An arginine on a helix of the target, a CARD domain-containing protein from Lymphocystivirus, is the most distinctive residue of this site: the starting nanobody (VHH) meets it with an aspartate, a glutamate, a serine and a leucine. All structures and outcomes here come from computed predictions, not from measurements.

Target: MRTMNDVDILFKNRVMFIGNLSLSVINGLLDRLLEVKVFTESELEYCNEELKTKSDKIRFLVDSCRNKGNIASNIFLRVLYKLDNDVFSMIKF

Starting nanobody: QVQLVESGGGLVQAGGSLRLSCAASRSVTNINLMGWYRQAPGKQRELVADILIHGSAEYADSVKGRFTIARDNAKNTAYLQMNSLKPEDTAVYYCNADARGGSGIELWGQGTQVTVSS

Here is the predicted structure of the unmutated complex.
Amino acid sequence: MRTMNDVDILFKNRVMFIGNLSLSVINGLLDRLLEVKVFTESELEYCNEELKTKSDKIRFLVDSCRNKGNIASNIFLRVLYKLDNDVFSMIKF
Amino acid sequence: QVQLVESGGGLVQAGGSLRLSCAASRSVTNINLMGWYRQAPGKQRELVADILIHGSAEYADSVKGRFTIARDNAKNTAYLQMNSLKPEDTAVYYCNADARGGSGIELWGQGTQVTVSS
Repeated sequence: MRTMNDVDILFKNRVMFIGNLSLSVINGLLDRLLEVKVFTESELEYCNEELKTKSDKIRFLVDSCRNKGNIASNIFLRVLYKLDNDVFSMIKF
Repeated sequence: QVQLVESGGGLVQAGGSLRLSCAASRSVTNINLMGWYRQAPGKQRELVADILIHGSAEYADSVKGRFTIARDNAKNTAYLQMNSLKPEDTAVYYCNADARGGSGIELWGQGTQVTVSS
């Protein structure tokens, strides 16, 4: 039986994240992903300037982390744990 | 109240191994994070390793490749396997747990001495 990896965890919880993530968590994710060079400055700029709704920013973050792989998806989950433990506790694993 | 019970410390020669255990009580089922910090004499307490409820582990750079953290969620227990020990690993090791089910409870063990001799 296959153990669910962080990419799959992000997908399973995509709708919950869209409904519950705050702007401060979104900004924290962007900052950390840039710091560790998973995201480029262009990706931050795109998210901050081209995406107009919080929901679209969350979709971009979740989908981009999943597409970049398990390391990026793990960073997402770790930042979420640190910034919003209540939402982290809602995750279905 | 959730309590942390630590075990496994001691004296070991350089190159040796030790395994630390930290058990949390069964009264709390949502322990999102478990891990260890260490404090050597005259130094600040530093993170050694932690592990999230789903098995995602992180390590300090100084222990990567030598230490492995694991957890058994059925027993609310974390384990730190410490291999290839060095004198600079000498410290008091403290278990830490975030027993949040939305409550914000942070727990610390009383610490266990690890001493690595030449």

Numbering is sequential along each chain, with no antibody scheme. That arginine is target R78, and its partners are D50, E58, S56 and L52 in the binder's CDR2. Nearby, target Y81 meets side chains from all three CDR loops. Every mutation is in the binder, and each mutant is made from and compared with the current lead, initially the starting nanobody.

## Mutant 1: L33F and D50Y

Together, L33F in CDR1 and D50Y in CDR2 are predicted to impair binding severely. Binder L33 rests against target Y81, while D50 forms a salt bridge with target R78, which tyrosine cannot do. The mutant has no reliable pose, so lost charge and added bulk both remain possible causes.

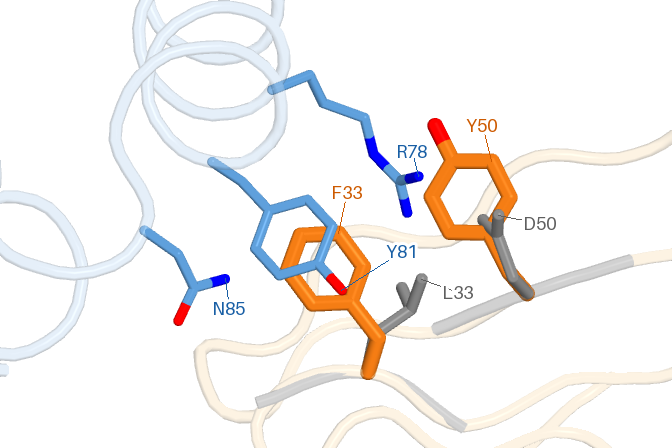
L33F and D50Y overlaid on the earlier pose, with old side chains gray, new ones orange, and target R78, Y81 and N85 blue. The close-ups each come from a single predicted structure, whose polar contacts are dashed; only those that persist from model to model count as bonds in the text.

## Mutant 2: S56E and D98T

With S56E in CDR2 and D98T in CDR3, predicted affinity is far lower. In the current lead, S56 hydrogen-bonds to target N74 and R78, and D98 to target Y81 and N85. Glutamate may be too long for the serine's place, but the new pose is uncertain and neither mutation is isolated.

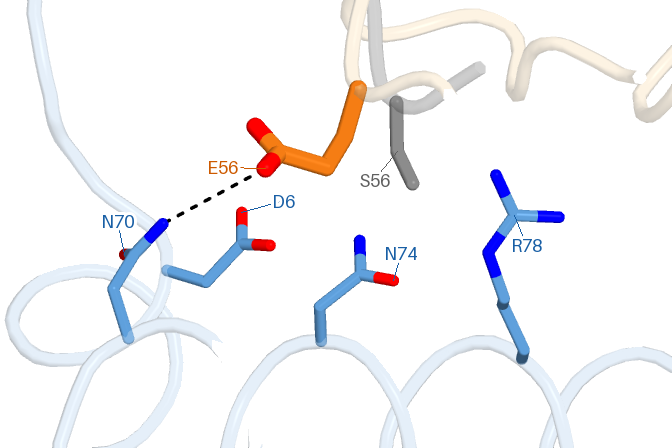
S56E with target D6, N70, N74 and R78.

## Mutant 3: I53V and E58P

The CDR2 pair I53V and E58P has a strongly negative predicted effect. Valine shortens a side chain that leans on target F93, and proline removes a salt bridge to target R78 while restricting the backbone. Proline looks the more disruptive, though there is no trustworthy complex to confirm it.

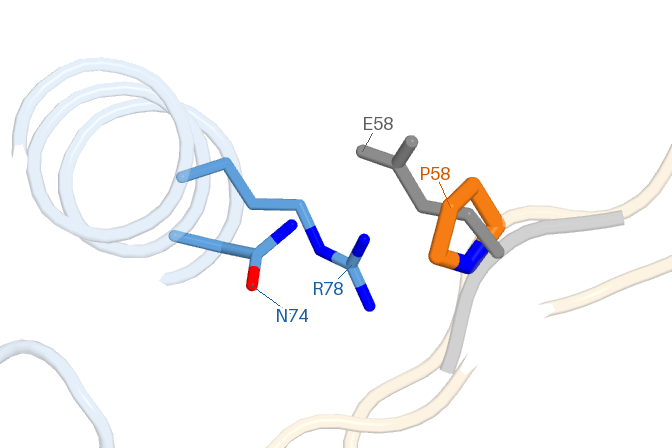
E58P overlaid on the earlier pose, beside target N74 and R78.

## Mutant 4: N32H and I53L

Combining N32H in CDR1 with I53L in CDR2 is predicted to be very harmful. Binder N32 lies against target Y81 and F88 and hydrogen-bonds to N85 and S89. A histidine ring may not reproduce that geometry, and leucine may fit target F93 differently, but the mutant cannot be placed with confidence.

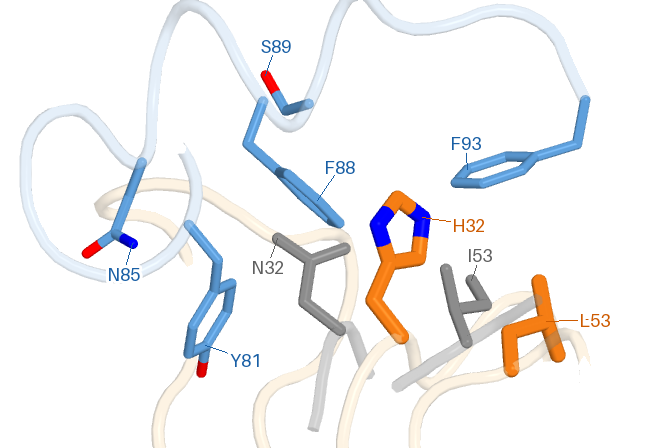
N32H and I53L among target Y81, N85, F88, S89 and F93.

## Mutant 5: D50S and S56G

D50S and S56G shrink two CDR2 residues, and predicted affinity is much lower. Gone are a carboxylate that pairs with target R78 and the hydroxyl that serves target N74. No dependable pose emerges, plausibly because this polar cluster is weakened on two sides at once.

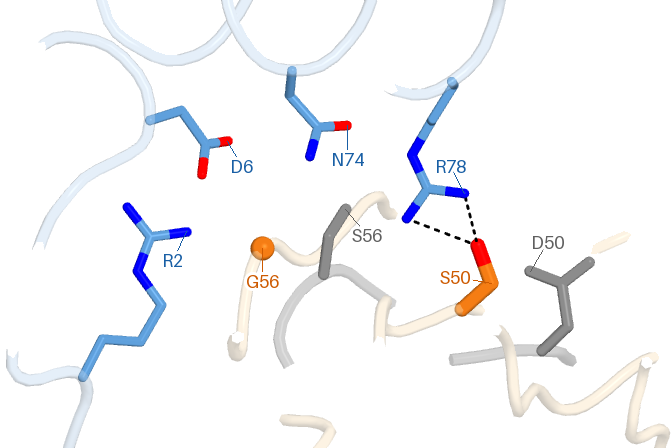
S56G and D50S with target R2, D6, N74 and R78.

## Mutant 6: I53T and R100K

I53T in CDR2 with R100K in CDR3 is predicted to impair binding greatly. T53 still meets target F93, though with a less hydrophobic surface. R100 sits against target N85, whereas K100 only grazes N85 and S89. Either change could account for the loss.

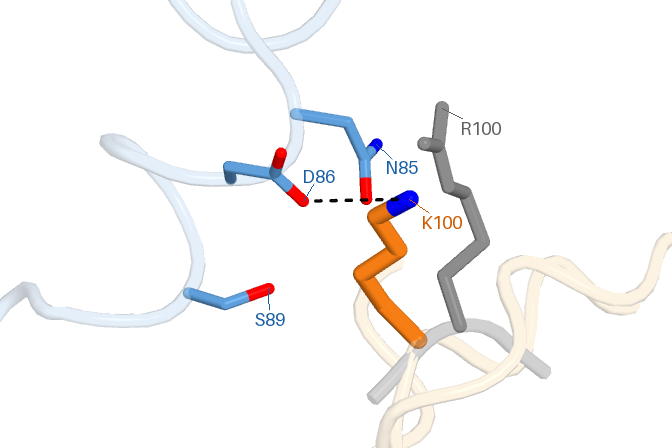
R100K near target N85, D86 and S89.

## Mutant 7: N32P and G102L

For N32P in CDR1 plus G102L in CDR3, the predicted effect is sharply negative. Proline lacks the amide that bonds to target N85 and S89, and leucine replaces a flexible glycine that just brushes target D86. Both could reshape their loops, though the binding mode is unresolved.

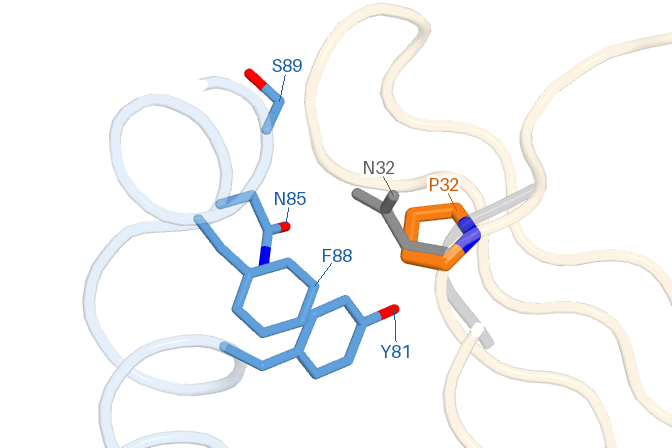
N32P with target Y81, N85, F88 and S89.

## Mutant 8: L33Y

L33Y, alone in CDR1, is predicted to improve binding, and this mutant becomes the current lead. Tyrosine lies against target Y81 as leucine does, so the gain probably comes from a broader aromatic surface meeting the same partner. That a ring fits here also points to D50Y as the likelier problem in mutant 1.

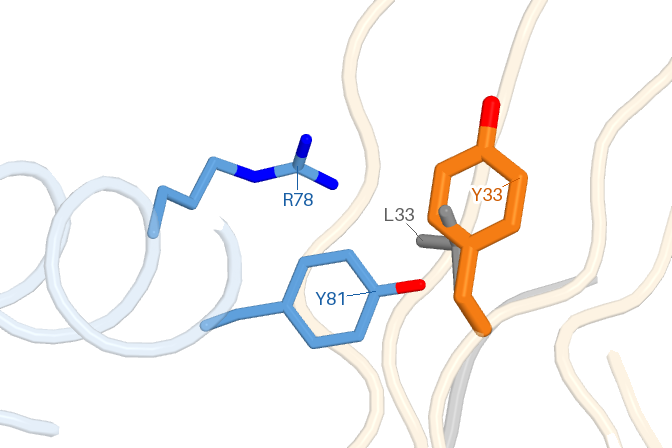
L33Y beside target R78 and Y81.

## Mutant 9: N32K

Predicted affinity is far lower with N32K in CDR1. Lysine touches target F88 and S89 but gives up the Y81 contact and the hydrogen bonds to N85 and S89. Binder D98 also stops packing against Y81, and a new backbone bond from G102 to N85 does not compensate. The position seems to suit a short, neutral amide.

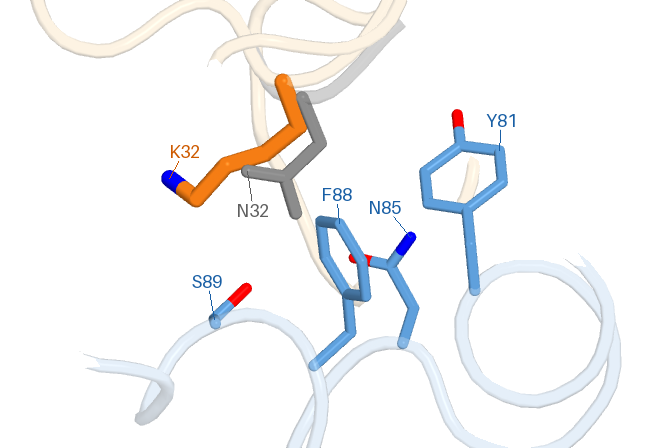
N32K with target Y81, N85, F88 and S89.

## Mutant 10: D98R and A99T

The CDR3 neighbours D98R and A99T have a positive predicted effect, and both are carried forward. R98 lies along target Y81 and N85 without the aspartate's hydrogen bonds. T99 makes a backbone hydrogen bond to N85, where alanine has no steady contact, and binder R100 and G101 gain hydrogen bonds to target S89. The loop appears better seated, although neither mutation can take the credit alone.

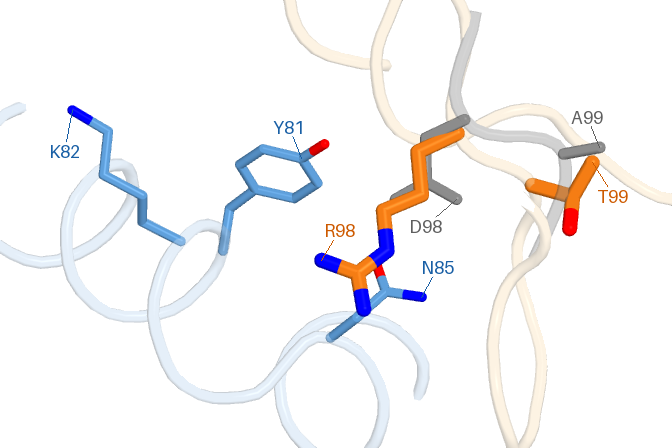
D98R and A99T with target Y81, K82 and N85.

## Mutant 11: T99S

T99S removes a methyl group from CDR3 and is predicted to be harmful. Serine loses the backbone bond to target N85 and scarcely reaches that residue. Binder R98 also loses its packing with target Y81 and N85, and H54 its hydrogen bond to target D6. Threonine's branched side chain probably helps hold the loop in shape.

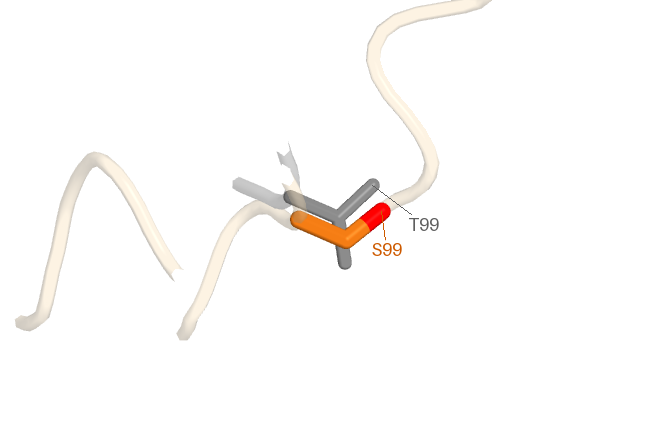
T99S, with no target residue close enough to be drawn.

## Mutant 12: D50N and L52Y

In CDR2, D50N with L52Y is predicted to impair binding heavily. Asparagine neutralises a partner of target R78, while tyrosine enlarges a leucine tucked among target R78, Y81 and F88. Crowding and lost charge are both plausible, and with no convincing pose they cannot be separated.

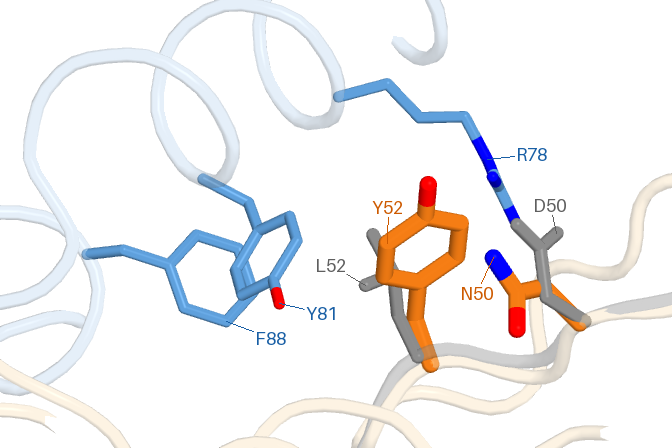
L52Y and D50N overlaid on the earlier pose, with target R78, Y81 and F88.

## Mutant 13: R100Y

R100Y in CDR3 leaves predicted affinity much lower. Tyrosine stays against target S89 but lacks the arginine's hydrogen bond to its backbone. Farther off, binder N32 loses target Y81, I53 loses F88, and H54 loses its bond to D6. A long, flexible donor here may help steady the whole interface.

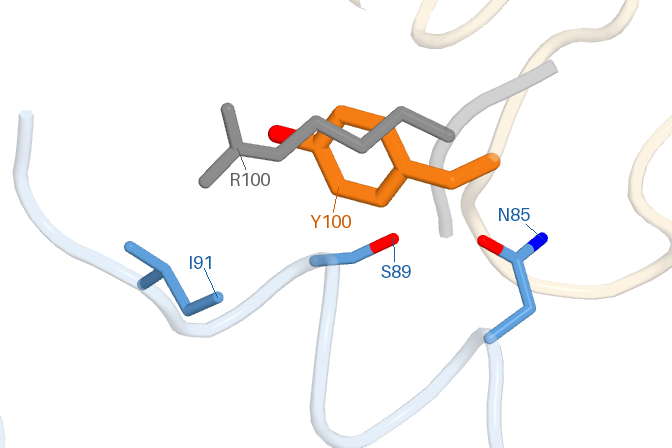
R100Y near target N85, S89 and I91.

## Mutant 14: Y33S and S56F

Y33S in CDR1 and S56F in CDR2 are together predicted to be highly harmful. The first removes the ring that meets target Y81, and the second puts a bulky hydrophobe where serine hydrogen-bonds to target N74 and R78. Either could be costly, and the new contacts are too uncertain to interpret.

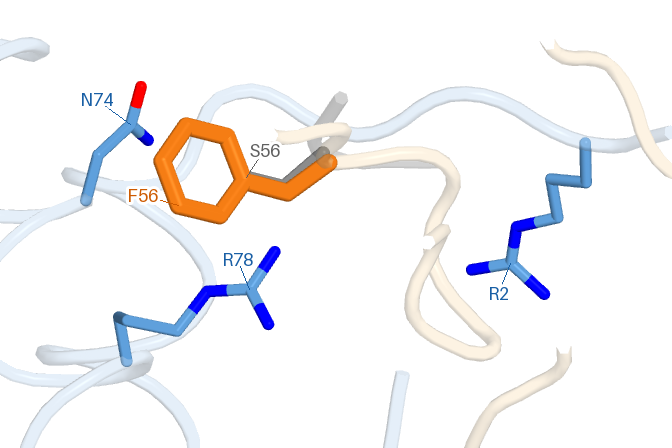
S56F with target R2, N74 and R78.

## Mutant 15: D50N

On its own, D50N in CDR2 has a negative predicted effect. The salt bridge to target R78 becomes a hydrogen bond, and binder R100 loses its bond to the target S89 backbone. Since asparagine nearly matches aspartate in shape, the charge itself seems to matter. The milder loss than in mutant 12 suggests that L52Y adds its own cost.

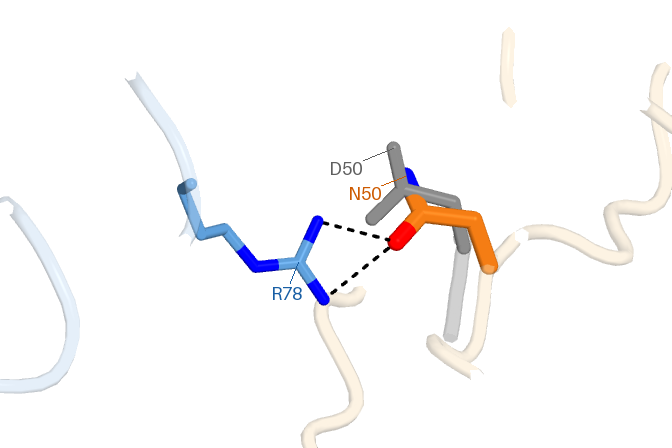
D50N beside target R78.

## Mutant 16: R98T and G102R

With R98T and G102R in CDR3, predicted affinity is higher, and the pair joins the current lead. T98 gives up the packing with target N85 but both touches and hydrogen-bonds to Y81. R102, like glycine, only skims target D86, though its charge could suit that acidic neighbour. Binder R100 gains a bond to the target I91 backbone, and S103 a backbone bond to D86.

The credit cannot be divided. Still, threonine's fit here casts suspicion on S56E in mutant 2, albeit in a different background.

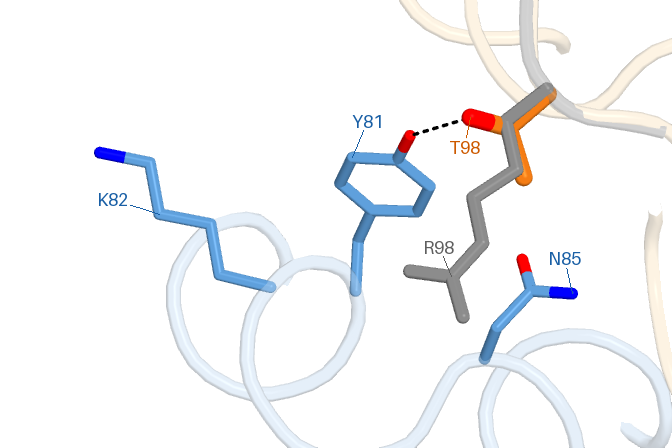
R98T with target Y81, K82 and N85.

## Mutant 17: I51Q and S56Q

Placing glutamines in CDR2, as I51Q and S56Q, is predicted to impair binding severely. Binder I51 hardly contacts target R78 and may mainly support the nanobody's fold, while glutamine could overshoot the serine's bonds to target N74 and R78. Both ideas are tentative, as the mutant finds no well-defined position.

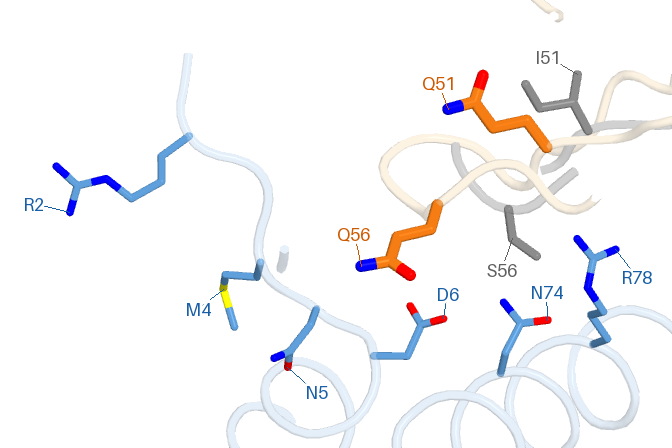
S56Q and I51Q with target residues including D6, N74 and R78.

## Mutant 18: L52F

The predicted effect of L52F in CDR2 is strongly negative. Phenylalanine keeps the leucine's target partners, R78, Y81 and F88, but its neighbours suffer: binder I53 loses target F88, H54 loses L77, and S56 loses a hydrogen bond to R78. The larger ring probably props the loop away from the surface, which would also fit the result with L52Y.

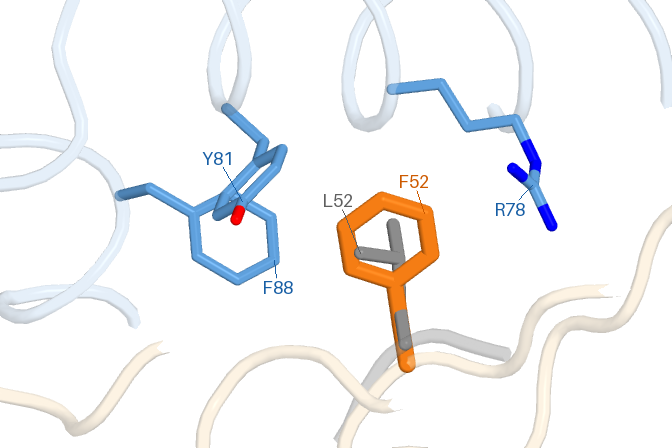
L52F among target R78, Y81 and F88.

## Mutant 19: G55R and T98I

G55R in CDR2 with T98I in CDR3 gives far lower predicted affinity. Isoleucine has no hydroxyl to bond with target Y81 and makes only glancing contact with Y81 and N85. R55 just reaches target T3, where glycine has no steady partner. Binder T99 loses its backbone bond to N85, and H54 trades its target D6 bond and I9 contact for F88. A new salt bridge from binder E58 to target K82 is not enough, and either mutation could be responsible.

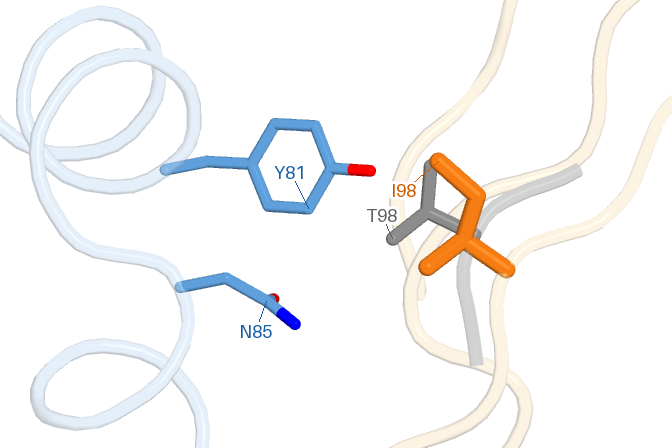
T98I beside target Y81 and N85.

## The final design

The best design overall is mutant 16, which differs from the start by L33Y, D98T (by way of arginine), A99T and G102R. Its predicted affinity is far higher than the starting nanobody's, and its interface is modelled with confidence.

Final nanobody: QVQLVESGGGLVQAGGSLRLSCAASRSVTNINYMGWYRQAPGKQRELVADILIHGSAEYADSVKGRFTIARDNAKNTAYLQMNSLKPEDTAVYYCNATTRGRSGIELWGQGTQVTVSS

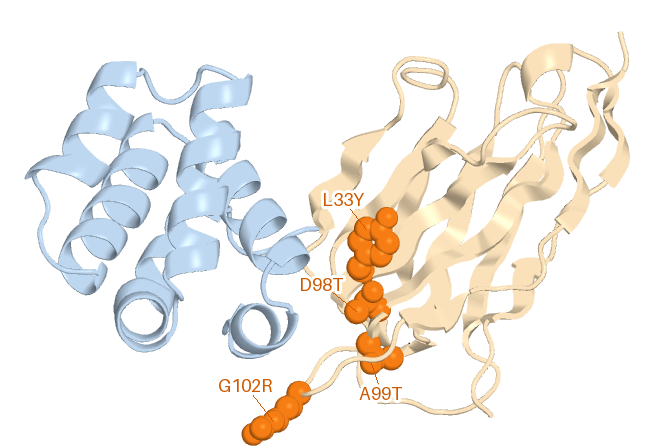
The final complex, with the target pale blue, the binder pale orange and the side chains that differ from the start as orange spheres.

## What this target wants

Around target R78, the predictions favor acidic partners and compact neighbours: aspartate at binder position 50, glutamate at 58, leucine at 52 and serine at 56. Single mutations support the charge at 50 and the size limit at 52, whereas the evidence for 56 and 58 comes only from pairs. Binder I53 and H54 cover the hydrophobic patch of target I9, L77, F88 and F93, with H54 also bonding to D6, though neither is tested alone.

Around target Y81 and N85, they favor a small amide at binder position 32, tyrosine at 33 and, in the best combination, threonines at 98 and 99. Arginine at 100 reaches the backbone of target S89 and I91, while binder T99, G101 and S103 add backbone hydrogen bonds to target N85, S89 and D86. The shape of CDR3 therefore seems to matter alongside its side chains.

The predictions argue against neutralising position 50, putting an aromatic ring at 52 or 100, placing lysine at 32, or trimming 99 to serine. They favor keeping CDR2 as it is, with gains coming from aromatic contact with target Y81 and a more extensively hydrogen-bonded CDR3.